# Nanobody substitutions against Komagataella phaffii glutathione transferase

The target was glutathione transferase from Komagataella phaffii: MSTPKIVTSSPKIIVHWLNQSRANYIIWFLEELGLTYEVKVYERDKNMRAPEELKKIHPLGKSPVLEVDGEILAESGYMMSYLLKNYDKDYRLTPSSIALQNKVDYYLHYSEGSFHPPEVMLVVLNVTRKKLPFGIKFLGGKILDAIADNYALPEVVTHLNYLENNLEGQEYFCGDKLSAADIILSFPLRNSLKLLRNPERERKNYPNVLAWLDRISKREGYKKAQEMDKEHPAKF

The starting binder was this nanobody (both chains numbered sequentially): EVQLVESGGGLVQAGGSLGLSCSASGLTVDEIAMGWYRQAPGKQREFVARIRGSGITKYADTVKGRFTISRDNAKNTVYLQMNSLKPEDTAVYYCSSLRPPFPDYWGQGTLVTVSS

Predicted starting complex, target first:
């Protein structure tokens, strides 16, 4: 094989996972590809930040980070594209249609670039509200609520409606077969539903997303990733 | 480039049958939902039938029991068998593949005329 995408049949893969973070989808991804890996879990420090040990692997202390035969890979979309290009030789997650491959690439960029940011903002606003000092809790809370109500929540809802509509007539985000798009979107979609003001009532507005979540939850790789996530509960 | 090419349209007597074909290129028909829509003169395009990659089908109420959508993966072709045709079935029939958030793919259409 003369191209740079020729790889060994048994790469050594280490998943560097910061607990209480969005690394379970990369476990699911590796399981769907049938790749062997080991997981190294890092505990957060007292300030809920990455420990120095993880920063030695990636200077920003971000999670997840993959190590593939010694190469350090970061950025969820890039990690998935890299693994698809080099290790999806059986086309388990790569559609044969070029049009659908382009759609997968779209979602790998969309998830990190467009969907994740307002979700993170909403999480930060919620955490900040819980940590307000007594003397400023009333006014500070009103400011945080205004940001959430007028920007972060409407953005999350806009994306939920977009993704709900994108699933119309399809079983998965890139057609009727599972792809990397479903895997990278799984965590932010599941998490966004929990961030709604009245989650039990409002999630009913998204029947296609709910059916899709039910469908993916039955996959063995998804279940294993969820079980590994439970094995590393928060210490704080 | 994705192309959807319909064929099999023509003139048929009421009560008769007609089979339509949709040949696809640039798109694998068992990876995505494929469908048929129709547009009668002066009317809006309307859904007729859909087949998912899994083989699960859906039909408009107006054609249920009379029309059958099917697929041949080896030929990368989708079919619409139309039985018990009525003058109201007269329309241009389009093969489609819906792919939100991107623009849908459409064929150029094939005319079906049902005479009474």
């Amino acid at each position: 094989m003369s191209t740079p995408k020729i790889v060994t049949s048994s790469p050594k893969i280490i998943v560097h996972w910061l607990n209480q973070s969005r690394a379970n989808y990369i476990i699911w991804f590796l399981e769907e590809l049938g790749l062997t890996y080991e997981v190294k879990v890092y505990e957060r420090d007292k300030n809920m930040r990455a420990p120095e040990e993880l920063k030695k692997i990636h200077p920003l202390g971000k999670s997840p980070v993959l190590e593939v035969d010694g190469e350090i890979l970061a950025e969820s979309g890039y990690m998935m594209s890299y693994l698809l290009k080099n290790y999806d030789k059986d086309y388990r997650l790569t559609p044969s249609s070029i049009a659908l491959q382009n759609k997968v690439d779209y979602y790998l960029h969309y998830s990190e670039g467009s969907f994740h940011p307002p979700e993170v903002m909403l999480v930060v606003l919620n955490v900040t509200r819980k940590k307000l000092p007594f003397g400023i809790k009333f006014l500070g809370g009103k400011i945080l609520d205004a940001i959430a109500d007028n920007y972060a929540l409407p953005e999350v809802v806009t994306h939920l409606n977009y993704l709900e509509n994108n699933l119309e007539g399809q079983e998965y985000f890139c057609g009727d077969k599972l792809s990397a798009a479903d895997i990278i979107l799984s965590f932010p979609l599941r998490n966004s539903l929990k961030l709604l003001r009245n989650p039990e009532r409002e999630r009913k507005n998204y029947p296609n997303v709910l059916a899709w979540l039910d469908r993916i939850s039955k996959r063995e790789g998804y279940k294993k990733a969820q079980e590994m996530d439970k094995e590393h509960p928060a210490k704080f | 480039e994705v192309q959807l090419v319909e064929s099999g349209g023509g003139l048929v007597q009421a009560g008769g049958s007609l089979g339509l074909s949709c040949s696809a290129s640039g798109l694998t028909v068992d990876e995505i939902a494929m469908g048929w829509y129709r547009q009668a003169p002066g009317k809006q395009r309307e859904f007729v039938a859909r087949i998912r990659g899994s083989g699960i089908t859906k039909y408009a109420d107006t054609v249920k029991g009379r029309f059958t959508i099917s697929r041949d993966n080896a030929k990368n072709t989708v079919y619409l068998q139309m039985n018990s045709l009525k003058p109201e079935d007269t329309a241009v029939y389009y093969c489609s593949s819906l792919r939100p958030p991107f623009p849908d793919y459409w064929g150029q259409g094939t005319l079906v005329t049902v005479s009474s």

All complexes were modelled and all binding outcomes predicted from them, rather than measured.

## Gly53Ser and Pro100Lys

In the binder's CDR2, Gly53 made a backbone hydrogen bond to target Asp176. In CDR3, Pro100 made one to target Lys103 and rested against Asn166. The bottom line on Gly53Ser with Pro100Lys was much poorer predicted binding. The mutant had no reliable pose, so contacts could not explain the loss. The starting design remained the incumbent.

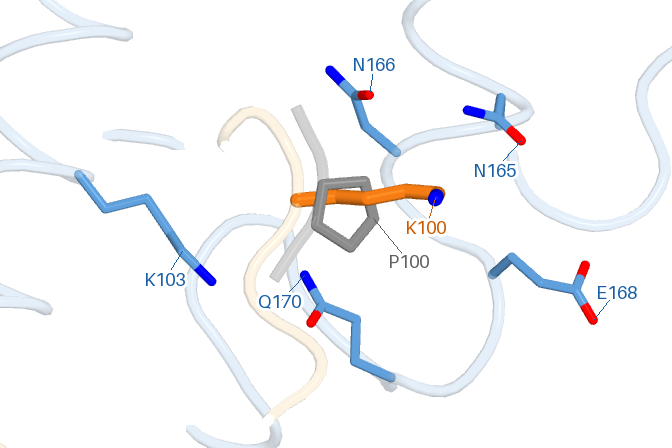
Pro100Lys near target Lys103, Asn165 and Asn166, with the old side chain gray, the new one orange and target residues blue. In every panel, a dashed line is a polar contact in that particular model; the text goes by what most predictions agree on, which may be fewer bonds.

## Arg99Phe and Pro100Lys

This mutant paired Pro100Lys with a substitution at binder Arg99, which only grazed target Lys103 and Gln170. Under Arg99Phe and Pro100Lys, predicted affinity rose sharply, and the mutant became the incumbent.

Phe99 lay against the target's helical Ala99, Leu100 and Lys103, with a backbone hydrogen bond to Lys103. Binder Lys100 kept the proline's contacts and added a hydrogen bond to target Asn165, while binder Tyr105 left target Ala99. A ring probably suited this nonpolar patch beside a lysine better than a positive arginine did, although neither substitution was tested alone.

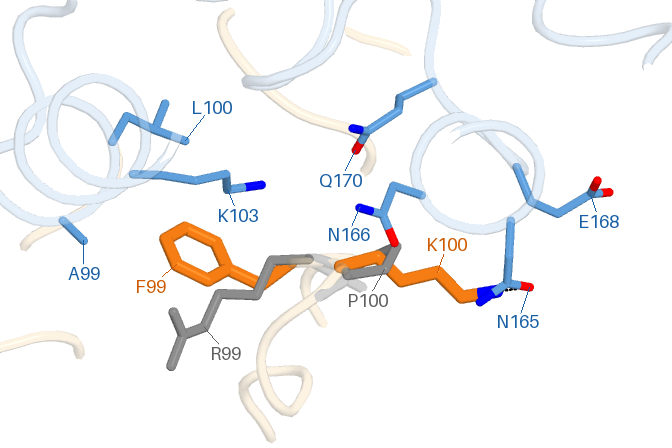
Arg99Phe and Pro100Lys with target Ala99, Leu100, Lys103, Asn165 and Asn166.

## Phe99Asp

Aspartate replaced the binder ring covering target Ala99, Leu100 and Lys103. Following Phe99Asp, the binder was predicted to bind more weakly. Asp99 formed a salt bridge with target Lys103, which apparently repaid only part of the lost packing.

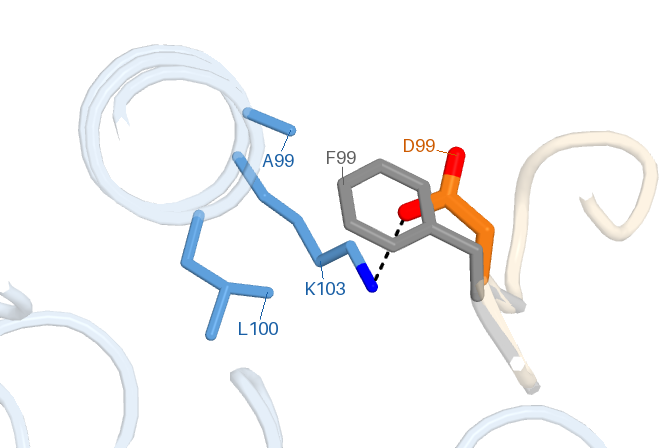
Phe99Asp with target Ala99, Leu100 and Lys103.

## Phe99Ile

Isoleucine took the ring's place on the same target helix. When Phe99Ile was introduced into the incumbent, modelled binding declined steeply. Ile99 touched target Leu100 and Lys103 but lost Ala99 and the backbone hydrogen bond, suggesting that hydrophobicity alone was insufficient.

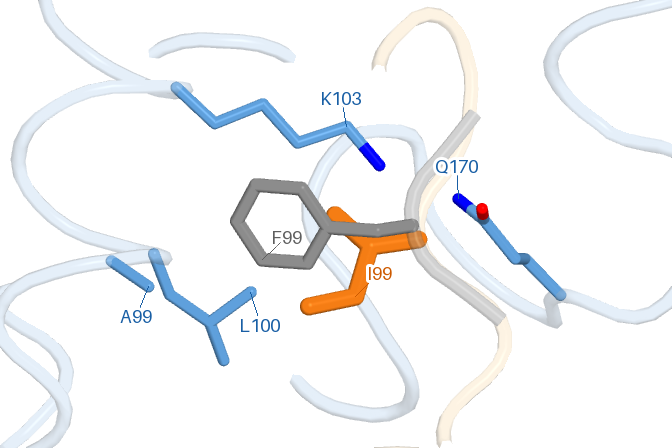
Phe99Ile with target Ala99, Leu100, Lys103 and Gln170.

## Gly53Thr and Lys100Gly

Binder Gly53 bonded to target Asp176, and binder Lys100 engaged target Lys103, Asn165 and Asn166. Introducing Gly53Thr and Lys100Gly greatly lowered predicted affinity. No dependable pose emerged. Both mutants lacking Gly53 shared that result, hinting that a side chain fitted poorly there, but both also altered binder position 100.

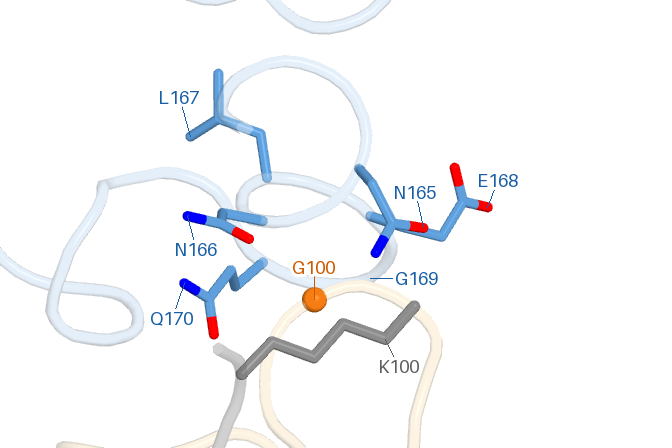
Lys100Gly, laid onto the incumbent's pose, near target Asn165, Asn166 and Gln170.

## Phe99Leu

Leucine replaced binder Phe99 over target Ala99, Leu100 and Lys103. Phe99Leu, when placed in the incumbent, shifted computed binding very unfavorably. Leu99 kept the backbone hydrogen bond to target Lys103 but, like isoleucine, missed target Ala99. The ring's reach and flat face therefore seemed more important than that bond.

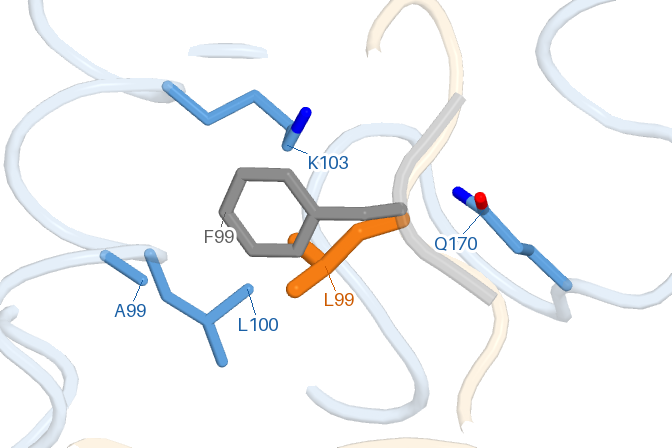
Phe99Leu with target Ala99, Leu100, Lys103 and Gln170.

## Asp30Asn

Asp30, in the binder's CDR1, formed a salt bridge with target Lys177. The net result of Asp30Asn was essentially unaffected predicted binding. Asn30 only brushed that lysine, so the bridge probably contributed little, as is common for charge pairs exposed to water. The incumbent kept Asp30.

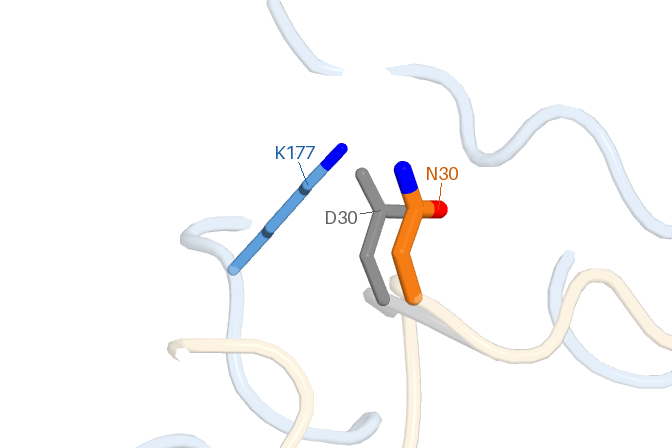
Asp30Asn with target Lys177.

## Leu98Ile and Phe99Ile

Binder Leu98 rested on target Gly169, while Phe99 covered the target helix. Under Leu98Ile and Phe99Ile, expected affinity fell sharply. Ile98 scarcely reached target Gln170, and Ile99 again missed target Ala99. Phe99Ile had caused a large loss alone, leaving the effect of Leu98Ile unclear.

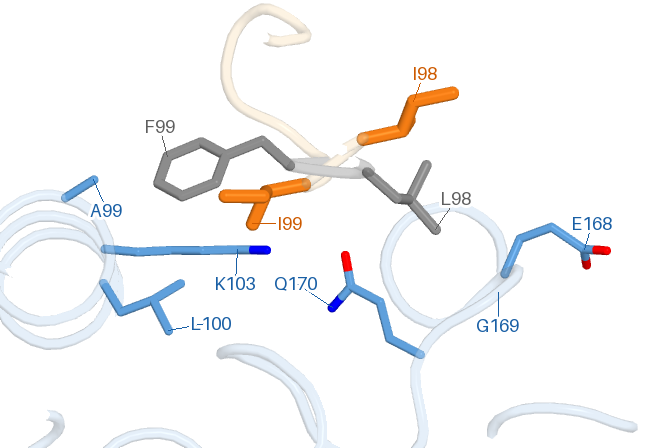
Leu98Ile and Phe99Ile with target Ala99, Leu100, Lys103, Gly169 and Gln170.

## Ile32Phe

Ile32, in CDR1, lightly touched target Leu100, Gly175 and Asp176. Following Ile32Phe, the modelled binder bound more weakly. Phe32 pressed against target Ser97 and Leu100, but binder Lys100 lost its hydrogen bond to target Asn165. The added bulk may have nudged the binder out of position.

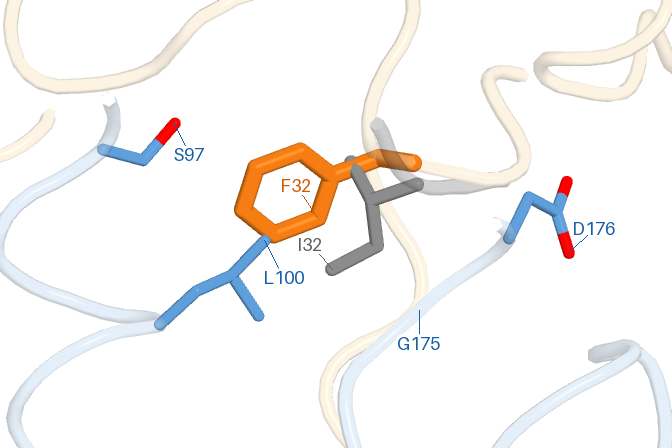
Ile32Phe with target Ser97, Leu100, Gly175 and Asp176.

## Ile32Val and Pro101Leu

This mutant changed the binder's loosely engaged Ile32 and its Pro101, which nestled among target Tyr106, Tyr107, Tyr162 and Asn166. When Ile32Val and Pro101Leu entered the incumbent, predicted binding declined greatly.

Val32 met target Leu100. Leu101 gained a backbone hydrogen bond to target Lys103 but lost Tyr106 and Tyr107, and binder Glu31 lost its bonds to target Ser97. Proline's compact, rigid ring plausibly fitted the tyrosines better, although the two effects were not separated.

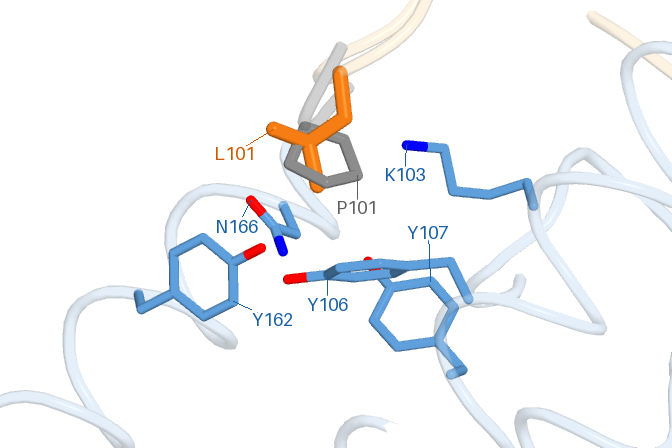
Pro101Leu with target Lys103, Tyr106, Tyr107, Tyr162 and Asn166.

## Gly26Leu and Leu98Glu

Gly26, in CDR1, skimmed target Ser97, Ile98 and Ala99, and binder Leu98 lay on target Gly169. Introducing Gly26Leu and Leu98Glu lowered computed affinity. Neither new residue made firm contact, and binder Phe99 lost its backbone bond to target Lys103. Repulsion between the new glutamate and target Glu168 was one possible cause.

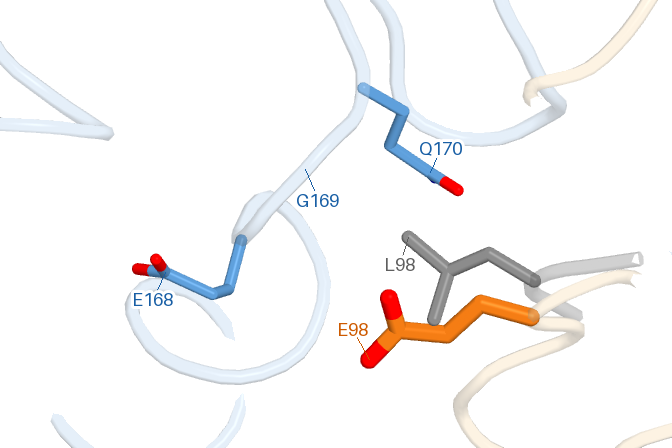
Leu98Glu with target Glu168, Gly169 and Gln170.

## Phe99Trp

A larger aromatic replaced binder Phe99 against target Ala99, Leu100 and Lys103. Phe99Trp, placed in the incumbent, shifted predicted binding unfavorably. Trp99 preserved the phenylalanine's contacts, but binder Glu31 lost its hydrogen bonds to target Ser97. Accommodating the bigger ring may have disturbed CDR1.

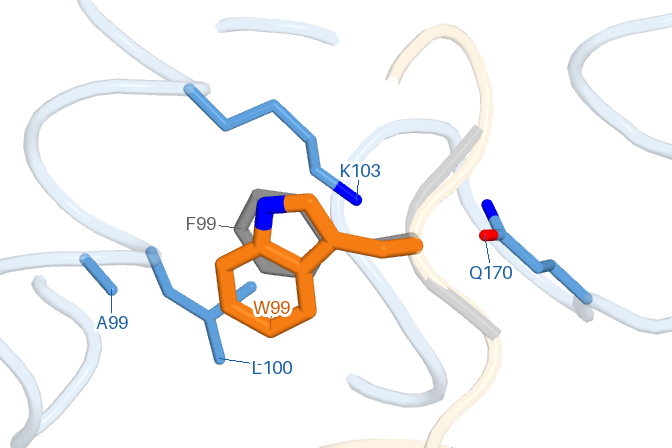
Phe99Trp with target Ala99, Leu100, Lys103 and Gln170.

## Phe102Arg

Phe102, in CDR3, leaned on target Lys103 and Tyr106. The bottom line on Phe102Arg was poorer modelled binding. Arg102 made only a backbone hydrogen bond to target Lys103. The likely costs were lost aromatic packing and a positive charge near that lysine.

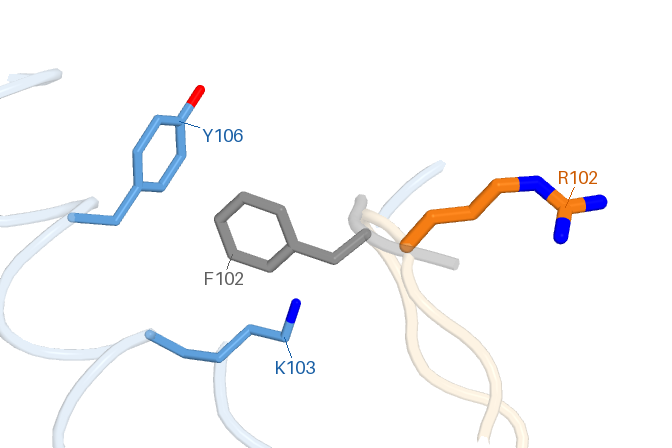
Phe102Arg with target Lys103 and Tyr106.

## Arg50Tyr

Arg50, in CDR2, had marginal contact with target Gly169. Under Arg50Tyr, predicted affinity held about steady. Tyr50 made no lasting target contact, suggesting a peripheral position, and the incumbent kept Arg50.

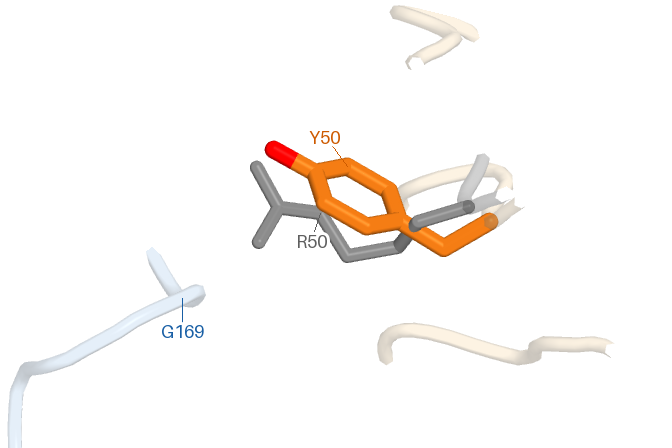
Arg50Tyr with target Gly169.

## Ile56Ser

Ile56, also in CDR2, just reached target Glu171. Following Ile56Ser, the binder was predicted to bind more strongly, and this mutant became the incumbent.

Ser56 had no persistent target contact. Binder Ile32 gained packing against target Gly175, and binder Ala33 a backbone hydrogen bond to target Asp176. Binder Arg52 and Leu98 lost packing around target Gly169. A small polar residue may have let the binder settle better against this acidic loop, but the contacts gave no direct explanation.

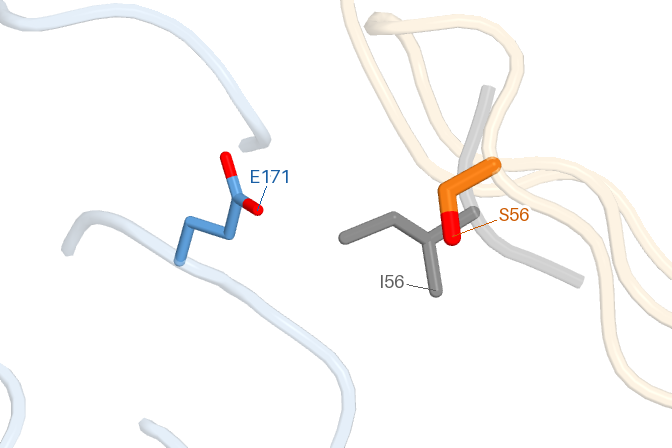
Ile56Ser with target Glu171.

## Glu31Ser

Glu31, in CDR1, lay against target Pro95, Ser96, Leu100 and Lys177. It also hydrogen-bonded to target Ser96 and Ser97 and, backbone to backbone, to Asp176. When Glu31Ser was introduced into the incumbent, computed binding dropped steeply.

Ser31 kept only the contacts with target Asp176 and Lys177, and binder Thr28 lost its bonds to target Ser97. Serine was probably too short to sustain the network.

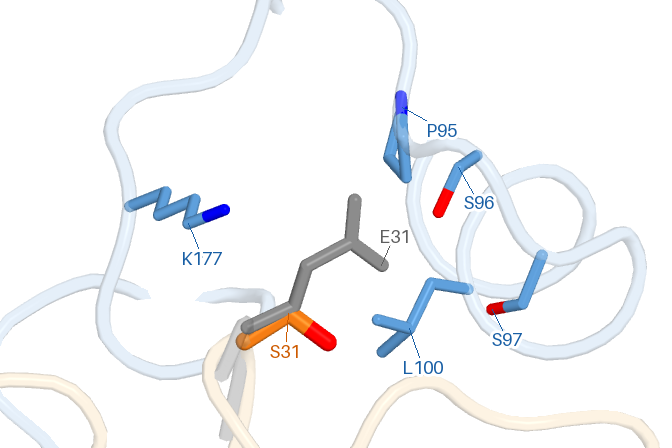
Glu31Ser with target Pro95, Ser96, Ser97, Leu100 and Lys177.

## Phe99Leu and Lys100Gly

Binder Phe99 covered target Ala99, Leu100 and Lys103, while binder Lys100 engaged target Lys103, Asn165 and Asn166. Introducing Phe99Leu and Lys100Gly greatly lowered expected affinity.

Leu99 again missed target Ala99, Gly100 made only a backbone bond to target Gln170, and binder Pro101 lost target Tyr106. Glycine may have loosened CDR3, but Phe99Leu alone had already been very costly.

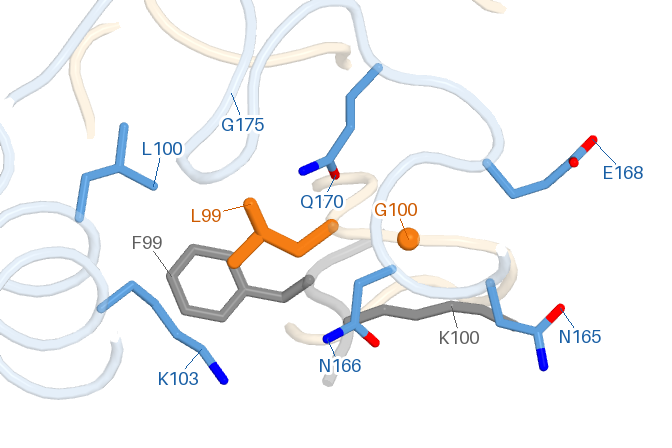
Phe99Leu and Lys100Gly with target Leu100, Lys103, Asn165, Asn166 and Gln170.

## Arg99Phe, Pro100Lys and Ile56Ser together

The best design carried these three substitutions and was predicted to bind far better than the start: EVQLVESGGGLVQAGGSLGLSCSASGLTVDEIAMGWYRQAPGKQREFVARIRGSGSTKYADTVKGRFTISRDNAKNTVYLQMNSLKPEDTAVYYCSSLFKPFPDYWGQGTLVTVSS

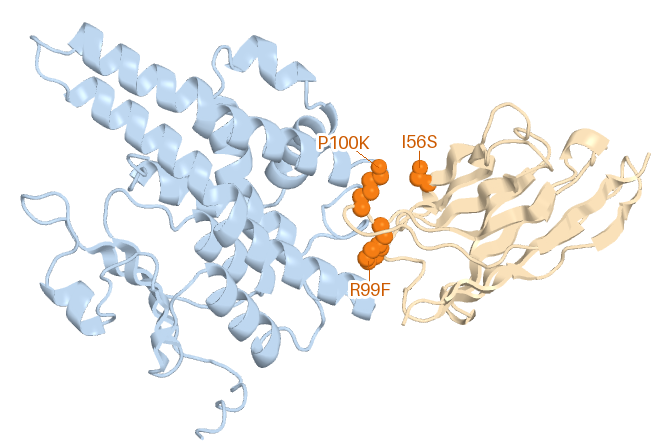
The whole final complex, with the target pale blue, the binder pale orange and the side chains changed by Ile56Ser, Arg99Phe and Pro100Lys as orange spheres.

In CDR3, the predictions favored phenylalanine at binder position 99, spanning target Ala99, Leu100 and Lys103. Leucine and isoleucine fared far worse there, and aspartate and tryptophan worse. The preferred loop continued with Lys100 reaching target Asn165, a compact Pro101 among the target's tyrosines, and an aromatic Phe102 against target Lys103 and Tyr106. The evidence for Lys100 and Pro101 came only from paired substitutions.

In CDR1 and CDR2, the predictions favored a long hydrogen-bond acceptor, Glu31, at target Ser96 and Ser97, a small polar residue at binder position 56 and, tentatively, Gly53 beside target Asp176. Binder positions 30 and 50 tolerated the substitutions tried. The models argued against shortening binder residue 31, enlarging residue 32, or trading the rings at 99 and 102 for charged side chains.